# Exploring a nanobody against a bacterial DUF4160 domain-containing protein

Target, a bacterial DUF4160 domain-containing protein: MPKLYEYFGLIVLFYSNEHEPIHVHGKYQGAESKAEIIIDNGEIADIHYFSLRGKRPMDSKKLKDFKIIVEYFAEEIVQSWIDYFVLHKPVATTKNTQKIRQV

Starting nanobody, numbered sequentially along the chain: EVKLVESGGGLVQPGGSLRLSCAASGFSKGMRIMAWYRQTPGKQRDLVADITRGGFTNYGDSVKGRFTISRDNTKNTVYLQMNSLKPEDTAVYYCTAPVGVDLFEPTIDYSWGQGTQVTVSS

All structures and binding outcomes here are computed predictions, not laboratory measurements.

## Candidate 1

Problem: In the binder's CDR3 loop, Leu103 rests against target Tyr5, Tyr7, Phe73 and Asn96. What does Leu103Phe do?

Solution: The ranking is about the same, and leucine stays. Phenylalanine keeps those partners and adds others, including a backbone hydrogen bond to target Gln98. Contacts lost at target Gln102 may offset the gains.

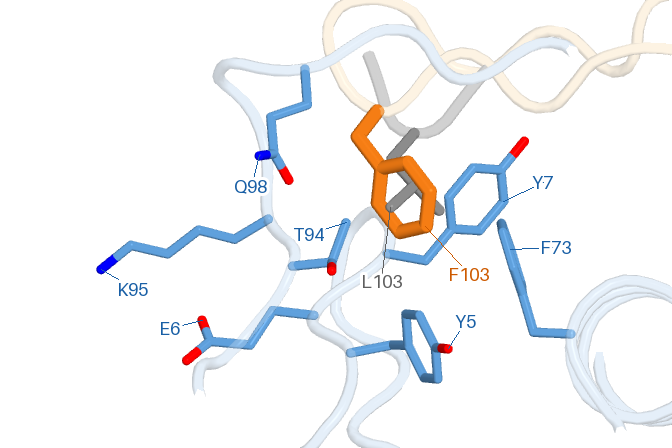
Leu103Phe near target Tyr5, Tyr7 and Phe73, with the old side chain gray, the new one orange and target residues blue. Each close-up shows one of several predicted models, with close polar atoms joined by dashes; the discussion ignores those that don't recur across predictions.

## Candidate 2

Problem: Binder Lys29 grazes target Val103, while binder Pro106 touches target Phe8 and hydrogen-bonds through its backbone to Tyr7. How does Lys29Tyr+Pro106Trp fare?

Solution: It is predicted to bind worse. No reliable pose emerges, so neither aromatic residue can be singled out.

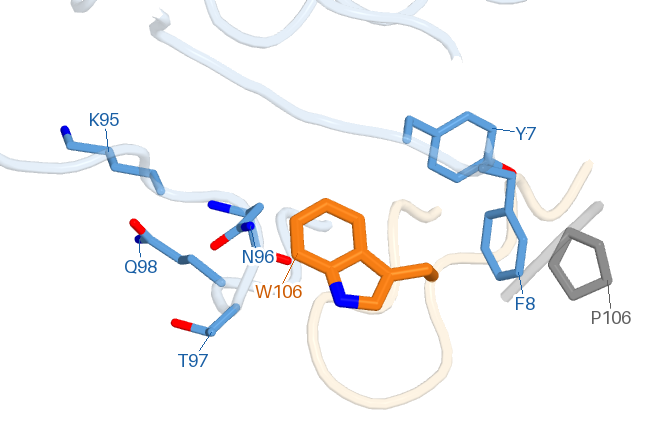
Pro106Trp overlaid on the earlier pose, near target Tyr7 and Phe8.

## Candidate 3

Problem: Binder Pro98 lies against target Ile68 and Tyr72, and binder Val99 pairs backbones with target Gln102. What follows from Pro98Ser+Val99Gln?

Solution: This candidate ranks lower. Its placement is uncertain, but losing proline's rigid, nonpolar ring may contribute.

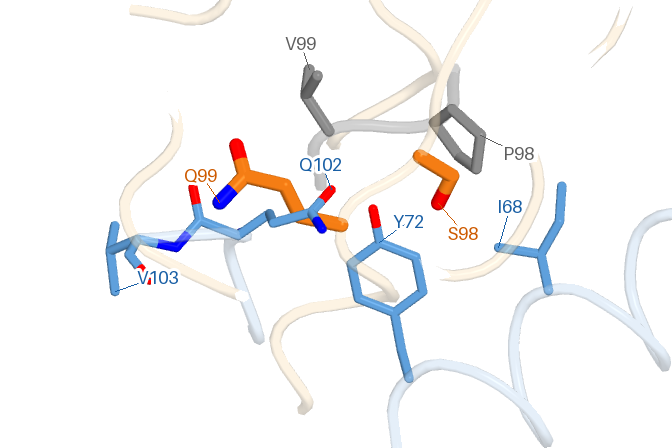
Pro98Ser+Val99Gln overlaid on the earlier pose, near target Ile68, Tyr72 and Gln102.

## Candidate 4

Problem: Binder Val101 touches target Tyr72 and shares a backbone hydrogen bond with Ile100. What happens with Val101Gly?

Solution: Predicted binding is far worse. There is no dependable pose, but glycine plausibly removes hydrophobic packing and loosens CDR3.

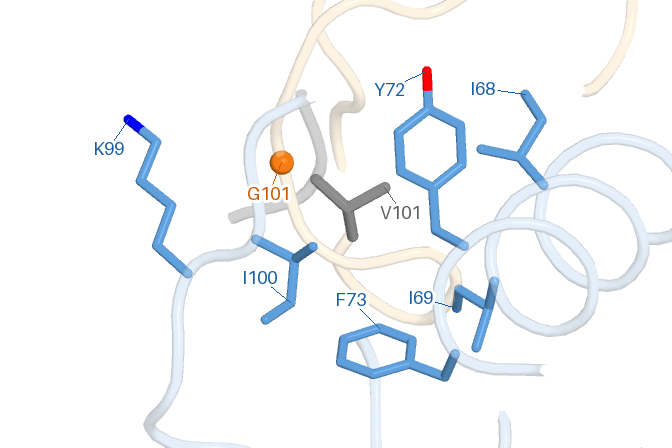
Val101Gly overlaid on the earlier pose, near target Tyr72, Phe73 and Ile100.

## Candidate 5

Problem: Thr52 in CDR2 hydrogen-bonds to target Asp46 and touches Tyr49 and Glu71, while binder Leu103 sits among target aromatic rings. How does Thr52Lys+Leu103Ile compare?

Solution: It ranks far lower. A long lysine or a differently branched isoleucine might fit poorly, though the structure is too uncertain to tell.

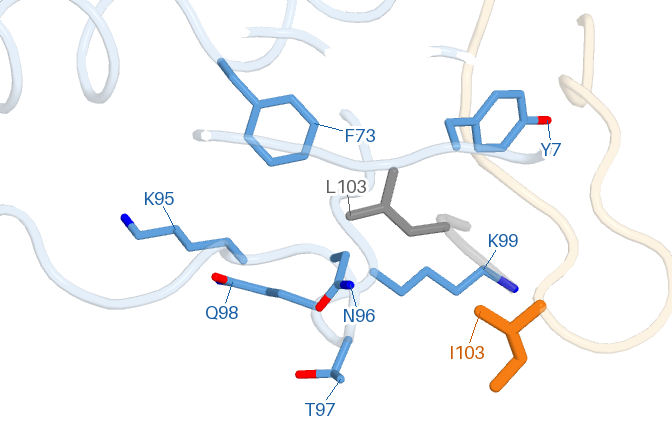
Leu103Ile overlaid on the earlier pose, near target Tyr7 and Phe73.

## Candidate 6

Problem: Binder Phe56 leans on target His48. Its backbone hydrogen-bonds to target Asp46, as binder Glu105's does to target Tyr7. What about Phe56Tyr+Glu105Met?

Solution: The pair is predicted to bind worse. Without a trustworthy pose, the cause remains open.

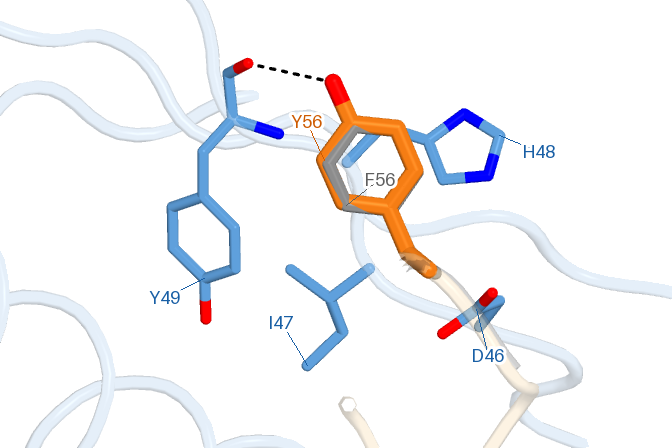
Phe56Tyr beside target Asp46, His48 and Tyr49.

## Candidate 7

Problem: Arg53 in CDR2 forms salt bridges with target Glu71 and Glu75. Where does Arg53His rank?

Solution: It ranks lower. Its contacts cannot be placed reliably, but a shorter, mostly neutral histidine probably suits these acids less well.

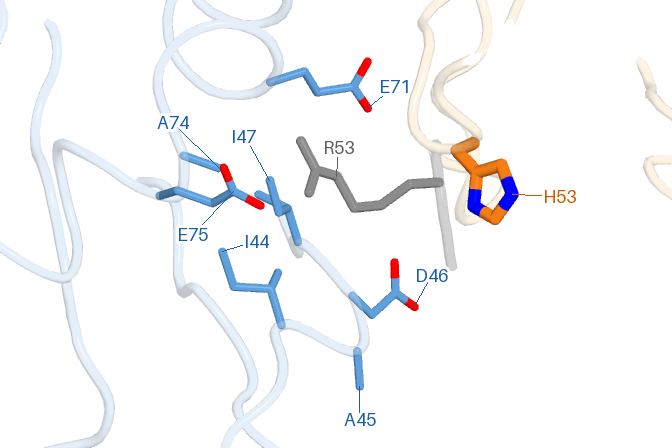
Arg53His near target Glu71 and Glu75.

## Candidate 8

Problem: Asp102 in CDR3 rests against target Lys99. What does Asp102Glu change?

Solution: Predicted binding worsens. The charge is preserved, so the extra length may be responsible, although no clear pose confirms this.

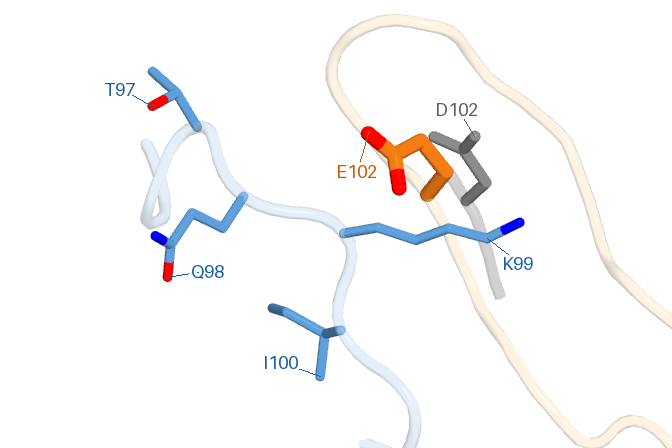
Asp102Glu beside target Gln98 and Lys99.

## Candidate 9

Problem: Arg32 in CDR1 forms a salt bridge with target Glu75 and hydrogen-bonds to the backbones of Glu71 and Tyr72. How does Arg32His do?

Solution: It ranks about level, leaving the starting nanobody as the best design so far. Histidine touches target Glu71 and Tyr72, while binder Lys29 gains salt bridges to target Glu75 and Glu76, perhaps compensating.

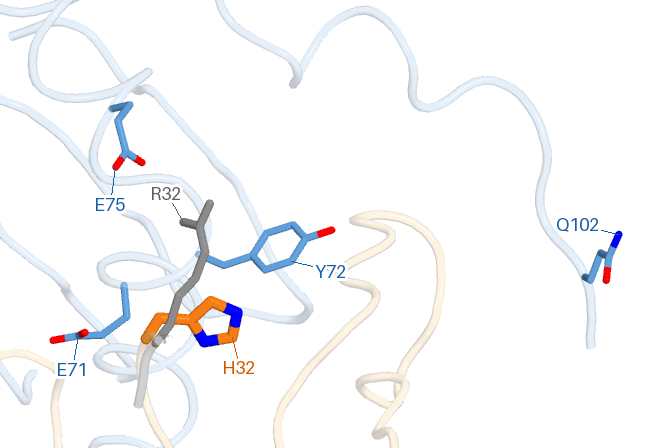
Arg32His near target Glu71, Tyr72 and Glu75.

## Candidate 10

Problem: Pro106 in CDR3 contacts target Tyr7 and Phe8. What comes of Pro106Gln?

Solution: This candidate is predicted to bind far better and becomes the best design so far. Glutamine lies against both rings and hydrogen-bonds to the backbone of target Glu6. Its amide can donate a bond that proline cannot, which may explain the gain.

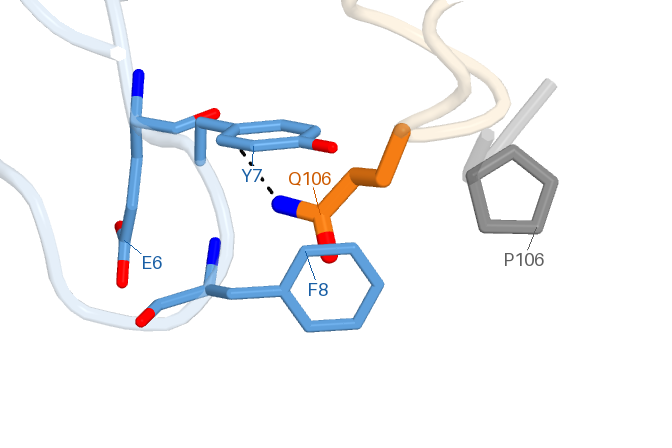
Pro106Gln near target Glu6, Tyr7 and Phe8, with the old binder overlaid on the new pose.

## Candidate 11

Problem: Binder Met31 has no consistent target contact, and binder Phe104 now touches target Asn96. What does Met31Ile+Phe104Arg bring?

Solution: It ranks higher, and both substitutions are carried forward. Ile31 grazes target Gln102, Arg104 brushes the target around Lys95, and binder Arg32 regains a salt bridge to target Glu75 that was lost with Pro106Gln. These contacts do not reveal which substitution helps.

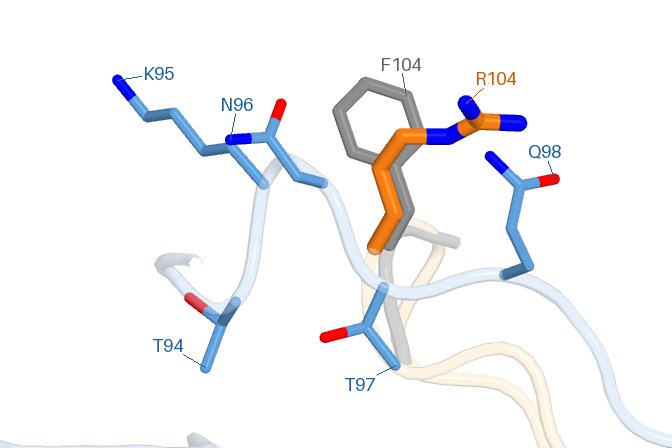
Phe104Arg beside target Thr94 through Gln98.

## Candidate 12

Problem: Binder Ile31 skims target Gln102, and binder Ile33 sits against target Lys67 and Ile68. How does Ile31Leu+Ile33Thr fare?

Solution: The pair ranks lower. Leu31 has no lasting contact, while Thr33 keeps target Ile68 and hydrogen-bonds to Glu71. Binder Arg32 loses its bonds to target Glu71 and Glu75, possibly outweighing the new ones.

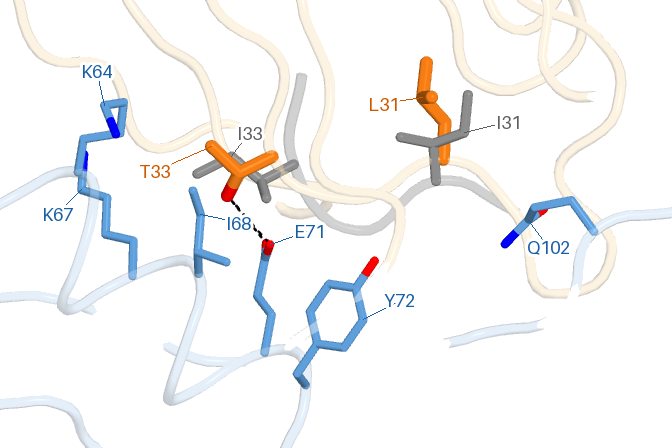
Ile31Leu+Ile33Thr with target Lys67, Ile68, Glu71 and Gln102.

## Candidate 13

Problem: Binder Phe27 touches target Gln102. Binder Gln106 lies on target Tyr7 and Phe8, now hydrogen-bonding to the latter's backbone. What happens with Phe27Gln+Gln106Leu?

Solution: Binding is predicted to be worse. Leu106 still meets both rings but cannot make the hydrogen bond, and Gln27 has no stable partner. Either loss could matter.

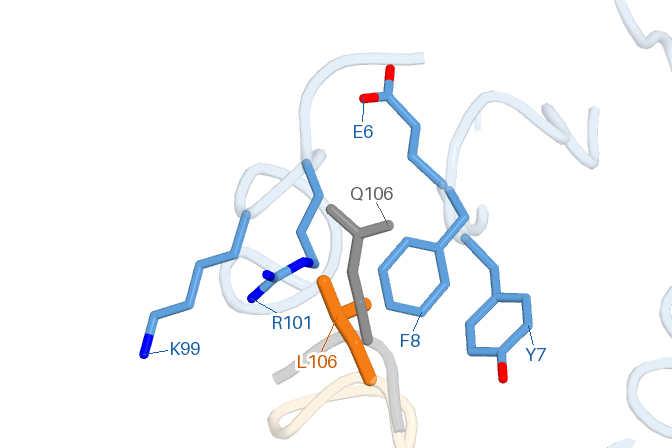
Gln106Leu near target Glu6, Tyr7 and Phe8.

## Candidate 14

Problem: Binder Phe56 now rests on target His48 and Tyr49, while binder Tyr110 hydrogen-bonds to target Lys64 and touches Ile68. Where does Phe56Val+Tyr110Leu land?

Solution: It ranks about the same and is not adopted. Val56 keeps target Tyr49 and a backbone bond to Lys67, while Leu110 only brushes target Ile68. Neither binder ring appears essential.

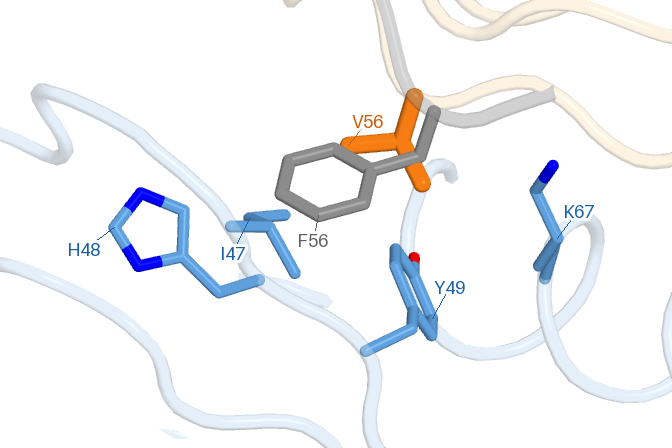
Phe56Val near target His48, Tyr49 and Lys67.

## Candidate 15

Problem: Thr107 in CDR3 makes glancing contact with target Tyr7. What does Thr107Ser do?

Solution: Predicted binding hardly changes, so threonine stays. Serine makes the same faint contact, suggesting that the methyl group contributes little.

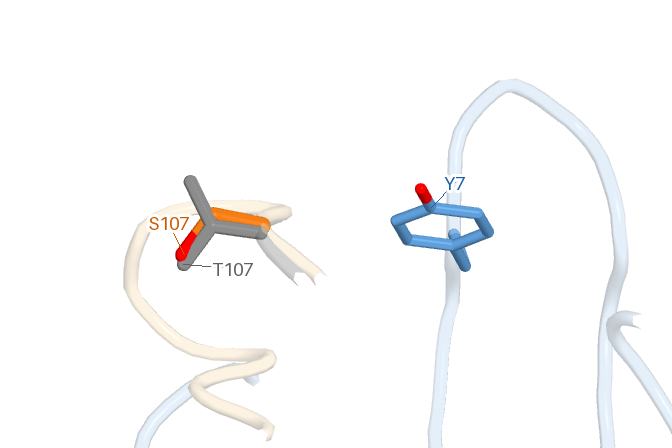
Thr107Ser beside target Tyr7.

## Candidate 16

Problem: Ile31 in CDR1 lightly touches target Gln102. How does Ile31Asn compare?

Solution: It ranks far lower. Asparagine makes no consistent contact, and neighboring binder Arg32 loses contacts with target Glu71 and Tyr72. A hydrophobic residue at 31 may help shape the loop that presents this arginine.

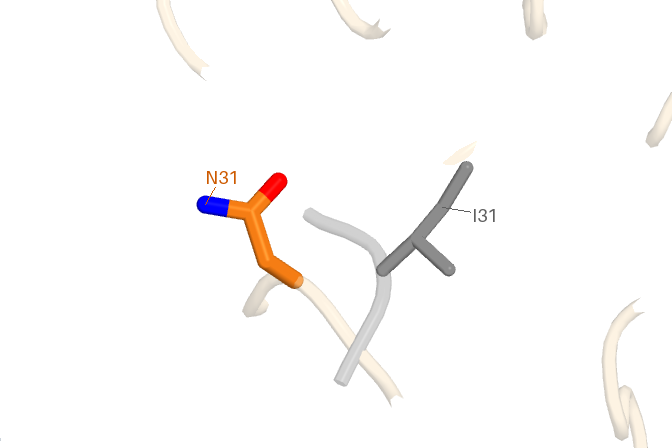
Ile31Asn, with the old binder overlaid on the new pose.

## Candidate 17

Problem: Lys29 in CDR1 just reaches target Gln102 and Val103. What follows from Lys29Arg?

Solution: The ranking holds roughly steady, and lysine remains. Arginine hydrogen-bonds to the backbone of target Arg101, but competition from water may make that bond worth little.

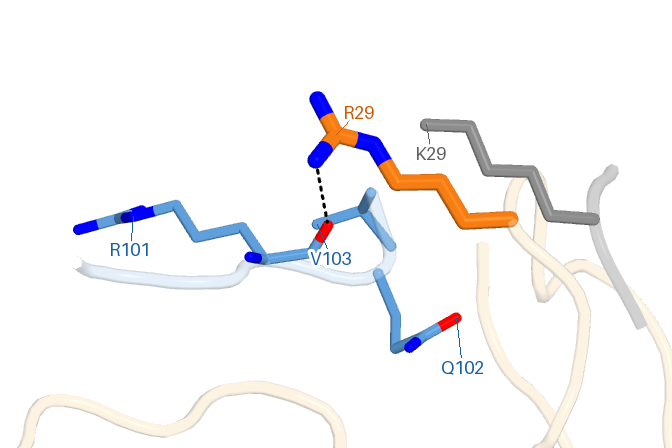
Lys29Arg near target Arg101, Gln102 and Val103.

## Candidate 18

Problem: Binder Arg104 brushes target Thr94, Lys95, Thr97 and Gln98. What about Arg104His?

Solution: It is predicted to bind about equally well, and arginine stays. Histidine grazes only target Lys95, so arginine's reach and charge seem dispensable.

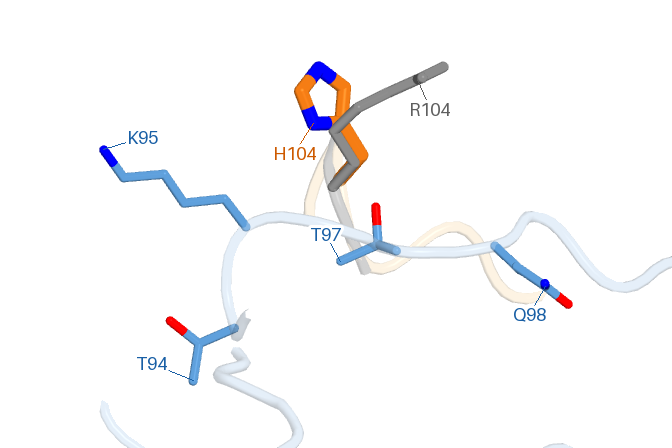
Arg104His near target Thr94, Lys95, Thr97 and Gln98.

## What this target wants from a binder

The best design overall is candidate 11, carrying Met31Ile+Phe104Arg+Pro106Gln. It ranks far higher than the start, and its interface is predicted with confidence.

Final nanobody: EVKLVESGGGLVQPGGSLRLSCAASGFSKGIRIMAWYRQTPGKQRDLVADITRGGFTNYGDSVKGRFTISRDNTKNTVYLQMNSLKPEDTAVYYCTAPVGVDLREQTIDYSWGQGTQVTVSS

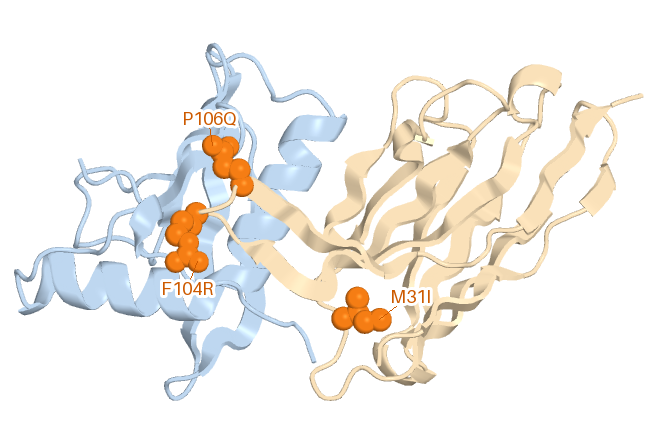
The final complex, with the target pale blue, the binder pale orange and side chains that differ from the start as orange spheres.

The predictions favor a CDR3 that sets nonpolar Pro98, Val101, Leu103 and Ile108 against the target patch around Tyr7, Ile68, Tyr72 and Phe73, while pairing backbones with target Ile100 and Gln102. The clearest gain comes from glutamine at binder position 106, which can both lie against aromatic rings and hydrogen-bond to the target backbone.

Elsewhere on the binder, they favor hydrophobic isoleucine at 31, arginine over histidine at 53 and aspartate over glutamate at 102. Binder Arg32 and Asp50 form salt bridges with target Glu75 and Lys67, respectively, although histidine is tolerated at 32 and position 50 is untested. Binder positions 29, 56, 103, 104, 107 and 110 also each accept at least one alternative.

The predictions argue most directly against glycine at 101 and asparagine at 31. Thr52Lys+Leu103Ile and the other lower-ranking pairs are also best avoided, though their individual substitutions are not tested alone.